# Nanobody mutations at an interface with subtilisin-like protease SBT1.7

The target was subtilisin-like protease SBT1.7 from Pentapetalae, possibly a single domain of it.

Target sequence: MGSTGGSGSGTGSTVVKHTRTLTNVGPPGTYKVSTSSSSDSVKISVDPATLTFSQTNEKQSYTVTFTAPSMPSNTNEFARIEWSDGKHVVGSPVAISWT

Starting nanobody, numbered sequentially rather than by an antibody scheme: EVQLVESGGGLVQAGGSLRLSCAASGSYTLGNMMRWYRQAPGKQRELVASILNGVNTNYVDSVKGRFTISRDNAENTLYLQMNSLKPEDTAVYYCWDFDYLGSFNKYWGQGTQVTVSS

A model of the two together, with the target as the first chain:
Amino acid sequence: MGSTGGSGSGTGSTVVKHTRTLTNVGPPGTYKVSTSSSSDSVKISVDPATLTFSQTNEKQSYTVTFTAPSMPSNTNEFARIEWSDGKHVVGSPVAISWT
Amino acid sequence: EVQLVESGGGLVQAGGSLRLSCAASGSYTLGNMMRWYRQAPGKQRELVASILNGVNTNYVDSVKGRFTISRDNAENTLYLQMNSLKPEDTAVYYCWDFDYLGSFNKYWGQGTQVTVSS
């Protein structure tokens, strides 16, 4: 289940921010983020880009920023945010809609 | 390697109709998000129509009421029915495929030329 982006019907870009929490269910480690999108026009940034966990069940938060242009109504795009320590990958899907 | 192959393009007079098809090579099953794009000479590629999960369709305003996107899951084929064609519809039309529930891969077709004469 993903986040919904802002509604746009102008010529400008829309910026949407969401805060999420990642829980470490494994040993201590460092996870790096990667992102992908169905559209090259949707820009995704994640802060921080690296999360370091010192213990199991530790929770850390991150903020995802989406920057998207105006698009026709009923346009849908999808993004994926993945955290990896080189062995494990945890993904967070995002649905983006223009209304 | 996945290849999408468009067909059905050609030369047609204004007011005429064409039906474009897009099929995948080999055993690849088309994704759950598909689109038609077009690119006229000297212009940027633009979205024409999209279909999400085989049922949710969307169109750019300039083609609404004239173009219909559809997908046949049994034939593993995407279609674009183009009616009431105008010279402004002249472009190379591209099929686009994406699986947002699976591999998250995008695939593009090679394009098919549509030319509408006045």

All structures and binding outcomes here were computed predictions, with nothing measured at the bench.

## CDR1 to CDR3 around target F78

Round 1 combined M33L and N58H. In the starting binder, M33 of CDR1 lay against target F78, while N58 of CDR2 grazed target S73, N74 and T75. The variant scored below the start, which remained the baseline. It had no reliable pose, so contacts could not show which mutation mattered.

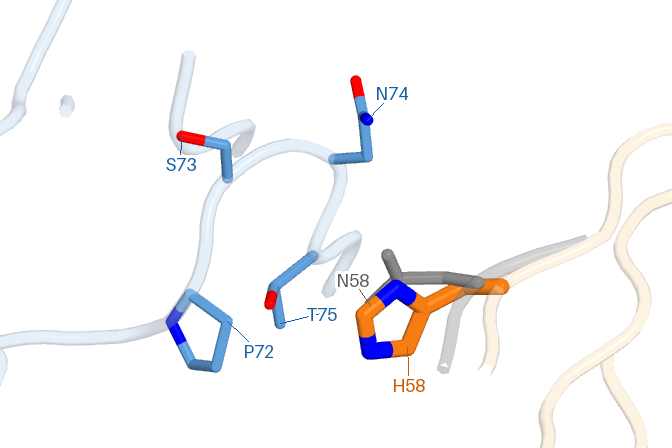
N58H beside target P72, S73, N74 and T75, with the old side chain gray, the new one orange and target residues blue. Dashes in these pictures mark polar contacts in a single prediction; the text goes by what most predictions agree on, which may be fewer bonds.

Round 2 paired L52Y in CDR2 with Y100Q in CDR3. Both original residues touched target F78, and L52 also met target N76. This design was predicted to bind worse, and its placement was uncertain. Removing an aromatic neighbour of target F78 may have contributed, but the round did not separate the mutations.

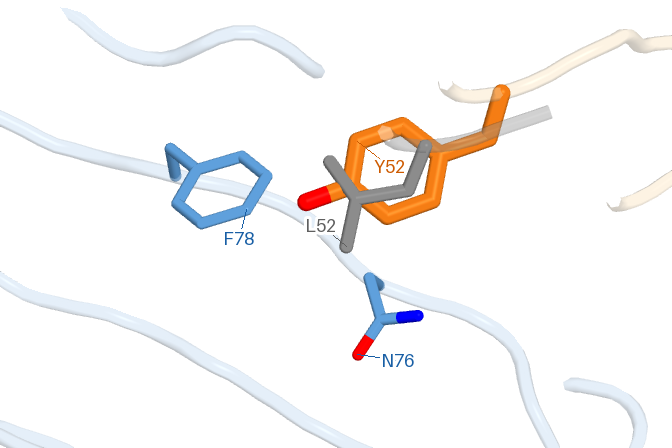
L52Y next to target N76 and F78.

Round 3 made L52F, Y100I and F104L. All three old residues contacted target F78, with F104 of CDR3 also covering target S36, S37, A79 and R80. The modelled interaction got weaker, and no dependable pose emerged. Reshaping so much of the packing around one target ring may have spoiled the fit.

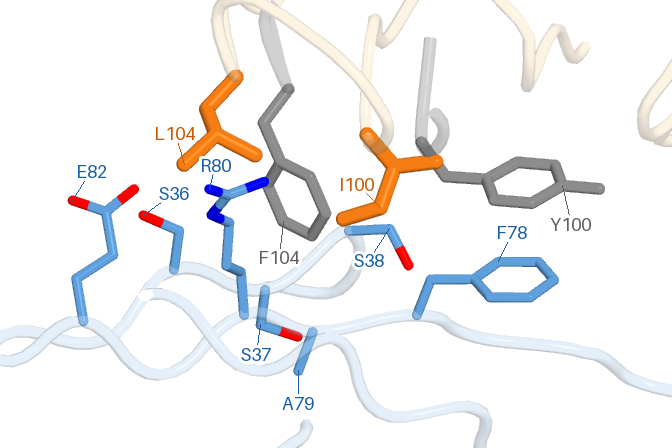
F104L and Y100I near target S36 to S38, F78, A79 and R80.

Round 4 introduced M33Y, L52F and K106D. M33 and L52 sat against target F78. K106 of CDR3 hydrogen-bonded to the target S37 backbone, touched target S38 and formed a salt bridge with target D40. The result scored below the baseline and could not be placed with confidence. An aspartate might have repelled target D40, though crowding by the new rings was also possible.

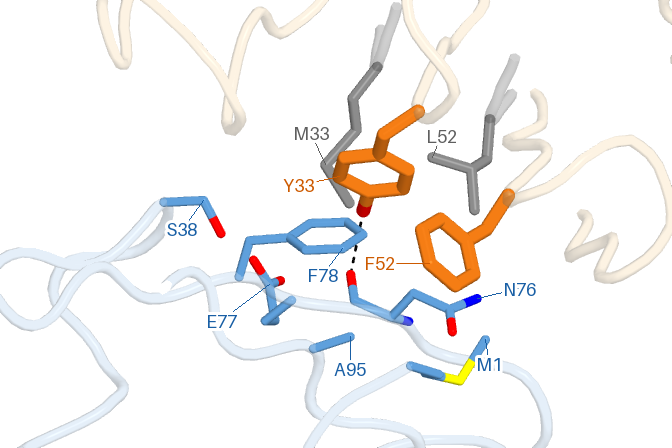
M33Y and L52F with target S38, N76, E77 and F78.

## CDR3 along the target strands at S36 and R80

Round 5 brought together N53S, G102R and F104L. N53 of CDR2 had no consistent target contact, the G102 backbone hydrogen-bonded to target R80, and F104 lay across target S36, S37 and F78 to R80. The variant was predicted to bind far better, and all three mutations entered the baseline.

The binder shifted on the target. L104 now rested on target S34, T35, S36, R80 and E82, with a backbone hydrogen bond to S36. R102 only brushed target R80 and E82, and S53 had no lasting contact. Binder M33 gained packing against target S38, and binder F98 against target S36. Binder R35 moved its hydrogen bond from the backbone of target N76 to that of S38, while binder K106 lost its contact with target S38 and its salt bridge to D40. The smaller leucine plausibly let CDR3 settle along the target strand, but its share of the gain was not isolated.

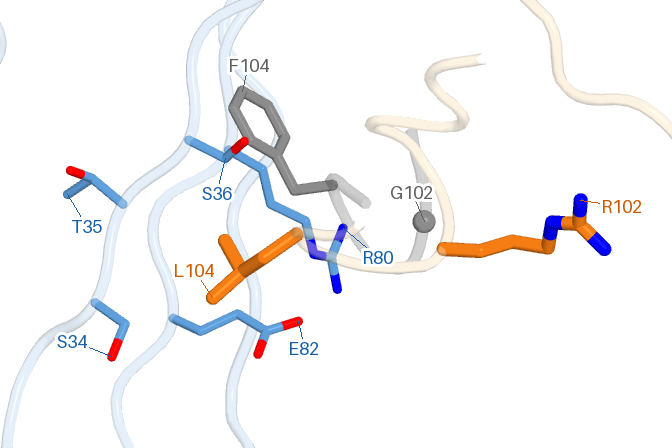
F104L and G102R by target S34 to S36, R80 and E82, with the old binder superimposed on the new pose.

Round 6 tested L101Y alone. L101 touched target P93 and made a backbone hydrogen bond to target R80. The variant scored about level with the baseline and was not kept. Tyrosine preserved both contacts, consistent with a backbone bond that depended little on the side chain and a proline that suited either residue.

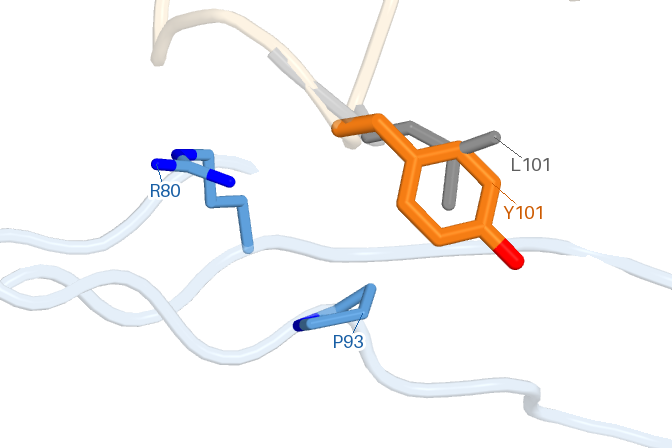
L101Y alongside target R80 and P93.

Round 7 combined N32S, L101Y and L104F. N32 of CDR1 had no regular partner, L101 met target R80 and P93, and L104 spanned target S34 to S36, R80 and E82. The modelled interaction became far weaker, with no trustworthy pose. Since L101Y alone had been neutral, suspicion fell on phenylalanine at 104, which had fitted the starting pose but perhaps not the shifted one.

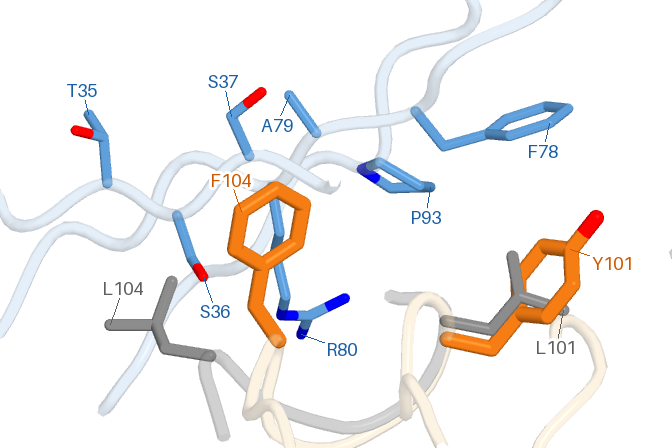
L104F and L101Y overlaid on the baseline pose, near target T35 to S37, R80 and P93.

Round 8 repeated L101Y and L104F, whose leucines had those same contacts, and added T29I at a CDR1 position with no stable target contact. It scored far below the baseline and also lacked a reliable pose. Similar losses with different CDR1 mutations pointed to the shared changes, most likely L104F.

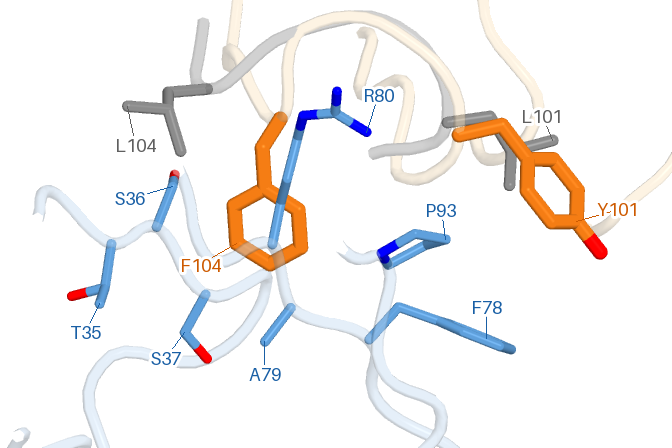
L104F and L101Y on the baseline pose, with target T35 to S37, F78 to R80 and P93.

Round 9 made W96S, L104N and K106H, all in CDR3. W96 leaned on target S38, L104 bridged the target strands at S36 and R80, and K106 bonded to the target S37 backbone. The design was predicted to bind far worse, and its position was unresolved. Replacing two hydrophobic side chains with polar ones probably cost packing, and histidine may have been too short to stand in for lysine.

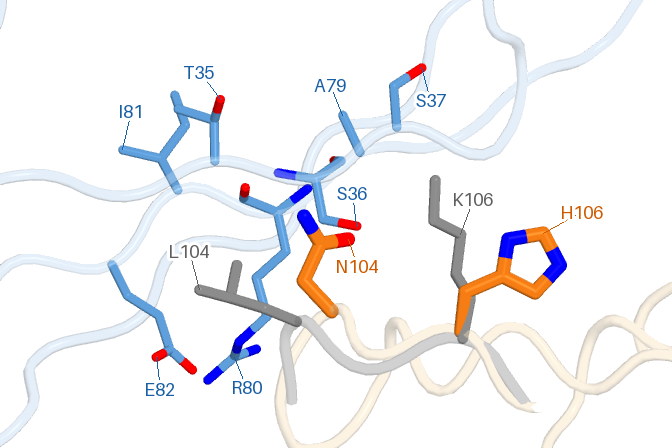
L104N and K106H superimposed on the baseline pose, beside target T35 to S37 and A79 to E82.

Round 10 paired R35H with R102W. R35 of CDR1 formed a salt bridge with target E77 and a hydrogen bond to the target S38 backbone, whereas R102 merely skimmed target R80 and E82. The modelled interaction weakened greatly, leaving no credible pose. R35 had more to lose, although the bulky tryptophan could also have interfered.

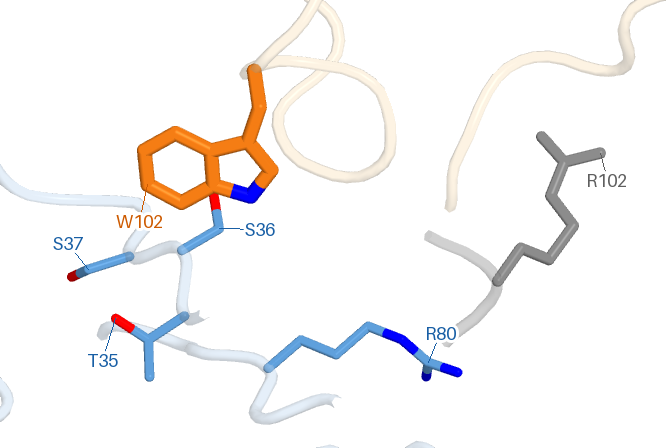
R102W placed on the baseline pose, near target T35 to S37 and R80.

Round 11 applied R102Q alone to that light contact with target R80 and E82. Predicted binding was essentially unchanged, and the baseline kept arginine. Glutamine grazed the same residues, while binder F98 lost its packing against target A79. A positive charge at 102 therefore seemed dispensable.

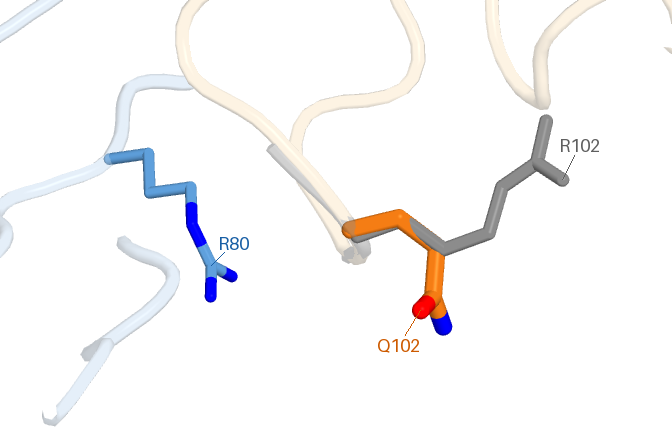
R102Q next to target R80.

## The target surface from N76 to R80 and its neighbours

Round 12 tested L52Y by itself. In the current pose, L52 rested against target F78. The variant was predicted to bind better and became the baseline. Y52 kept that contact and both packed against and hydrogen-bonded to target N76. Tyrosine probably suited the spot by offering a ring to the phenylalanine and a polar group to the asparagine.

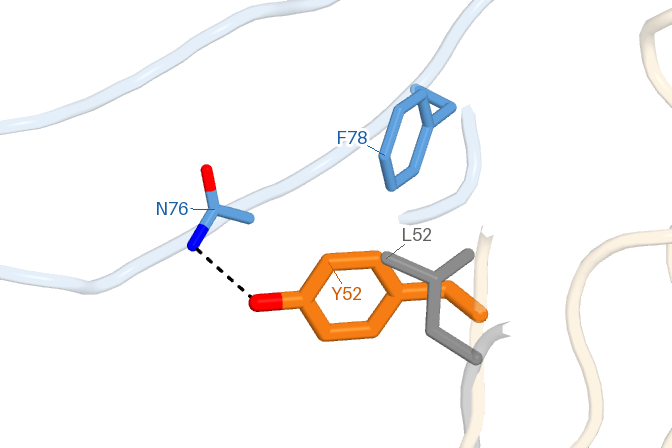
L52Y with target N76 and F78.

Round 13 made Y100Q alone. Y100 lay against target F78 and P93, and its backbone bonded to target R80. The mutation scored below the baseline and was dropped. Yet Q100 retained those contacts, reached target A79 and hydrogen-bonded to the target V94 backbone, while binder F98 gained contact with target F78. The contacts did not explain the loss.

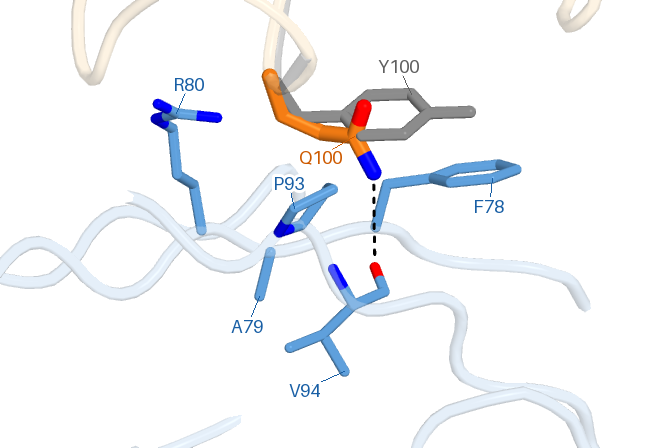
Y100Q among target F78, A79, R80, P93 and V94.

Round 14 combined Y52F, Y100G and L104F. Y52 engaged target N76 and F78, Y100 met target F78, R80 and P93, and L104 lay along target S34 to S36. The modelled interaction got far weaker, and no pose was convincing. Each change was a possible cause: removing the hydroxyl at 52, deleting the side chain at 100, or adding bulk at 104.

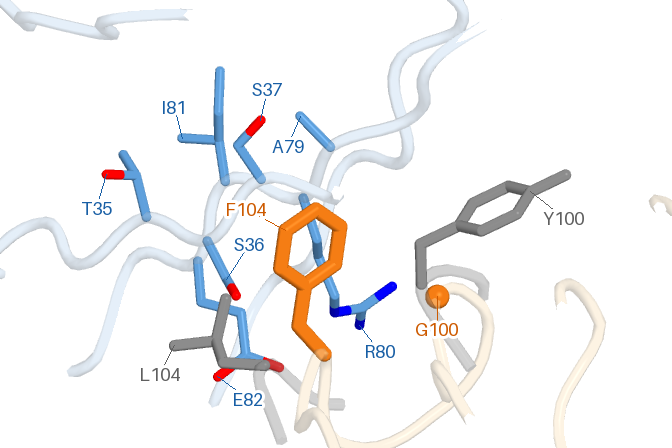
L104F and Y100G laid over the baseline pose, near target T35 to S37 and A79 to E82.

Round 15 introduced R35V and L104Y. R35 linked target E77 with the target S38 backbone, and L104 covered target S34 to S36, R80 and E82. The pair scored far below the baseline, without a dependable placement. Valine could not supply a salt bridge, and tyrosine may have been too large at 104, so either could have been responsible.

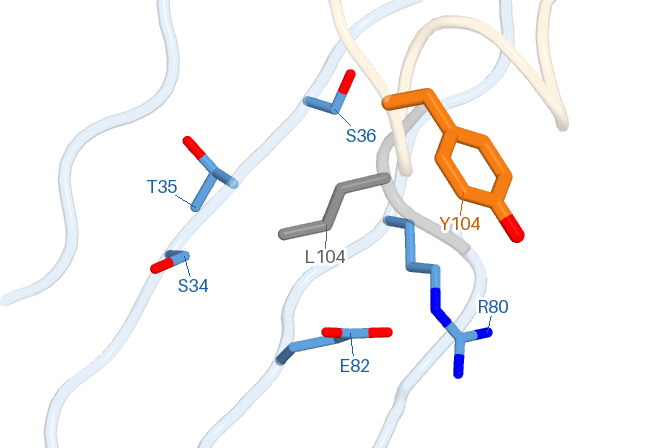
L104Y on the baseline pose, beside target S34 to S36, R80 and E82.

Round 16 changed only the arginine that bonded to target E77 and S38, through R35F. This variant was predicted to bind far worse and could not be positioned reliably. Here a mutation at 35 was enough by itself for a large loss, probably because a nonpolar ring offered neither the charge nor the hydrogen-bond donors of arginine.

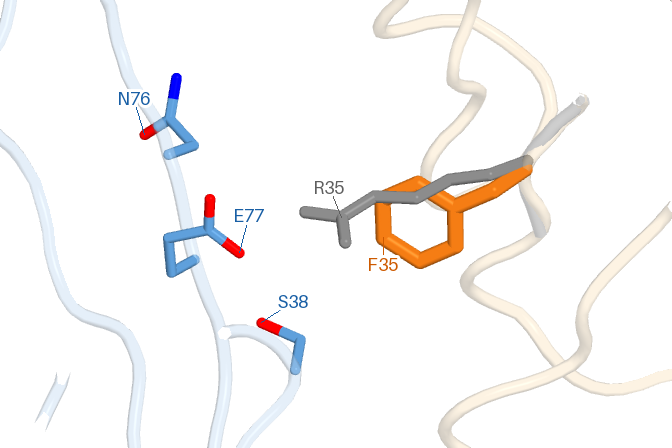
R35F overlaid on the baseline pose, with target S38, N76 and E77.

Round 17 made R35H, Y52N and S103R. R35 held target S38 and E77, Y52 engaged target N76 and F78, and S103 of CDR3 lightly touched target R80 and E82. The modelled interaction became much weaker. H35 had no persistent contact, N52 scarcely reached target F78, and R103 stayed as peripheral as serine. The shorter side chains at 35 and 52 likely accounted for the loss.

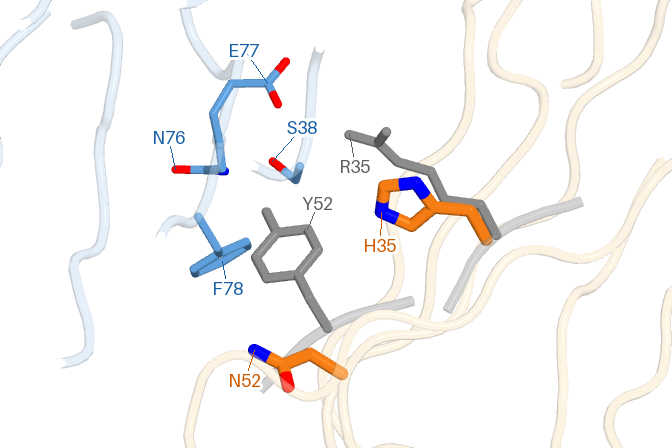
Y52N and R35H near target S38, N76, E77 and F78.

Round 18 combined F98G, Y100R and L104F. F98 covered target S36 to S38 and A79, Y100 packed against target F78 and P93, and L104 joined the target strands at S36 and R80. The design scored far below the baseline, and its pose was uncertain. Losing the rings at 98 and 100 may have hollowed out the packing, though L104F was again a suspect.

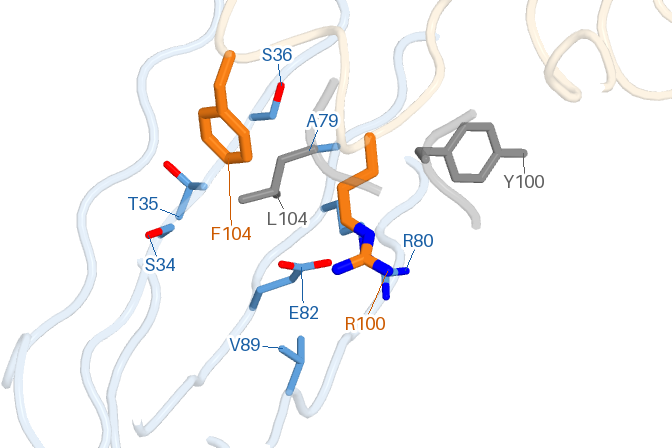
L104F and Y100R superimposed on the baseline pose, near target S34 to S36, A79, R80 and E82.

Round 19 paired Y100Q with L101Y. Both old residues touched target P93 and made backbone hydrogen bonds to target R80, and Y100 also met target F78. The pair was predicted to bind better and became the baseline. Both new residues kept those contacts. Binder F98 gained target F78 and lost target S37, while binder M33 lost target S38.

Separately, Y100Q had scored lower and L101Y, on an earlier baseline, had been neutral. Moving the ring one position along may have let CDR3 pack differently, but the contacts gave no clear explanation.

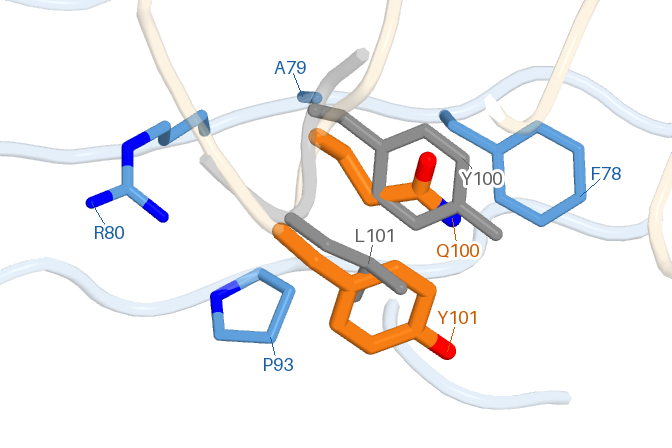
Y100Q and L101Y beside target F78, A79, R80 and P93.

## The whole interface

The best design came from round 19 and carried L52Y, N53S, Y100Q, L101Y, G102R and F104L. It was predicted to bind far better than the start, with a confidently modelled interface.

Final sequence: EVQLVESGGGLVQAGGSLRLSCAASGSYTLGNMMRWYRQAPGKQRELVASIYSGVNTNYVDSVKGRFTISRDNAENTLYLQMNSLKPEDTAVYYCWDFDQYRSLNKYWGQGTQVTVSS

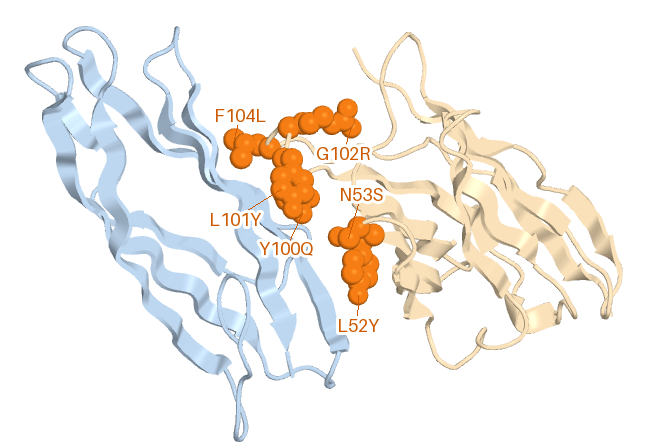
The final complex, with the target pale blue, the binder pale orange and side chains changed from the start shown as orange spheres.

The predictions favored arginine at binder position 35, reaching target E77 and the S38 backbone, and tyrosine at 52, against target N76 and F78. Single mutations supported both choices. They also favored leucine at 104, across the target strands at S36 and R80. Every variant that replaced it with an aromatic or polar residue scored far lower, although each carried other mutations too.

The favored design kept hydrophobic packing from binder M33 on target F78, W96 on target S38, and F98 on target S36, S38, F78 and A79, along with the bond from K106 to the target S37 backbone. None of these was tested alone. Binder positions 100 and 101 supplied backbone bonds to target R80 and scored best as glutamine and tyrosine together, while 102 accepted arginine or glutamine.

The predictions argued against removing the arginine at 35, placing a ring at 104 in the shifted pose, shrinking the aromatic residues at 52, 96 or 98, or introducing Q100 without Y101.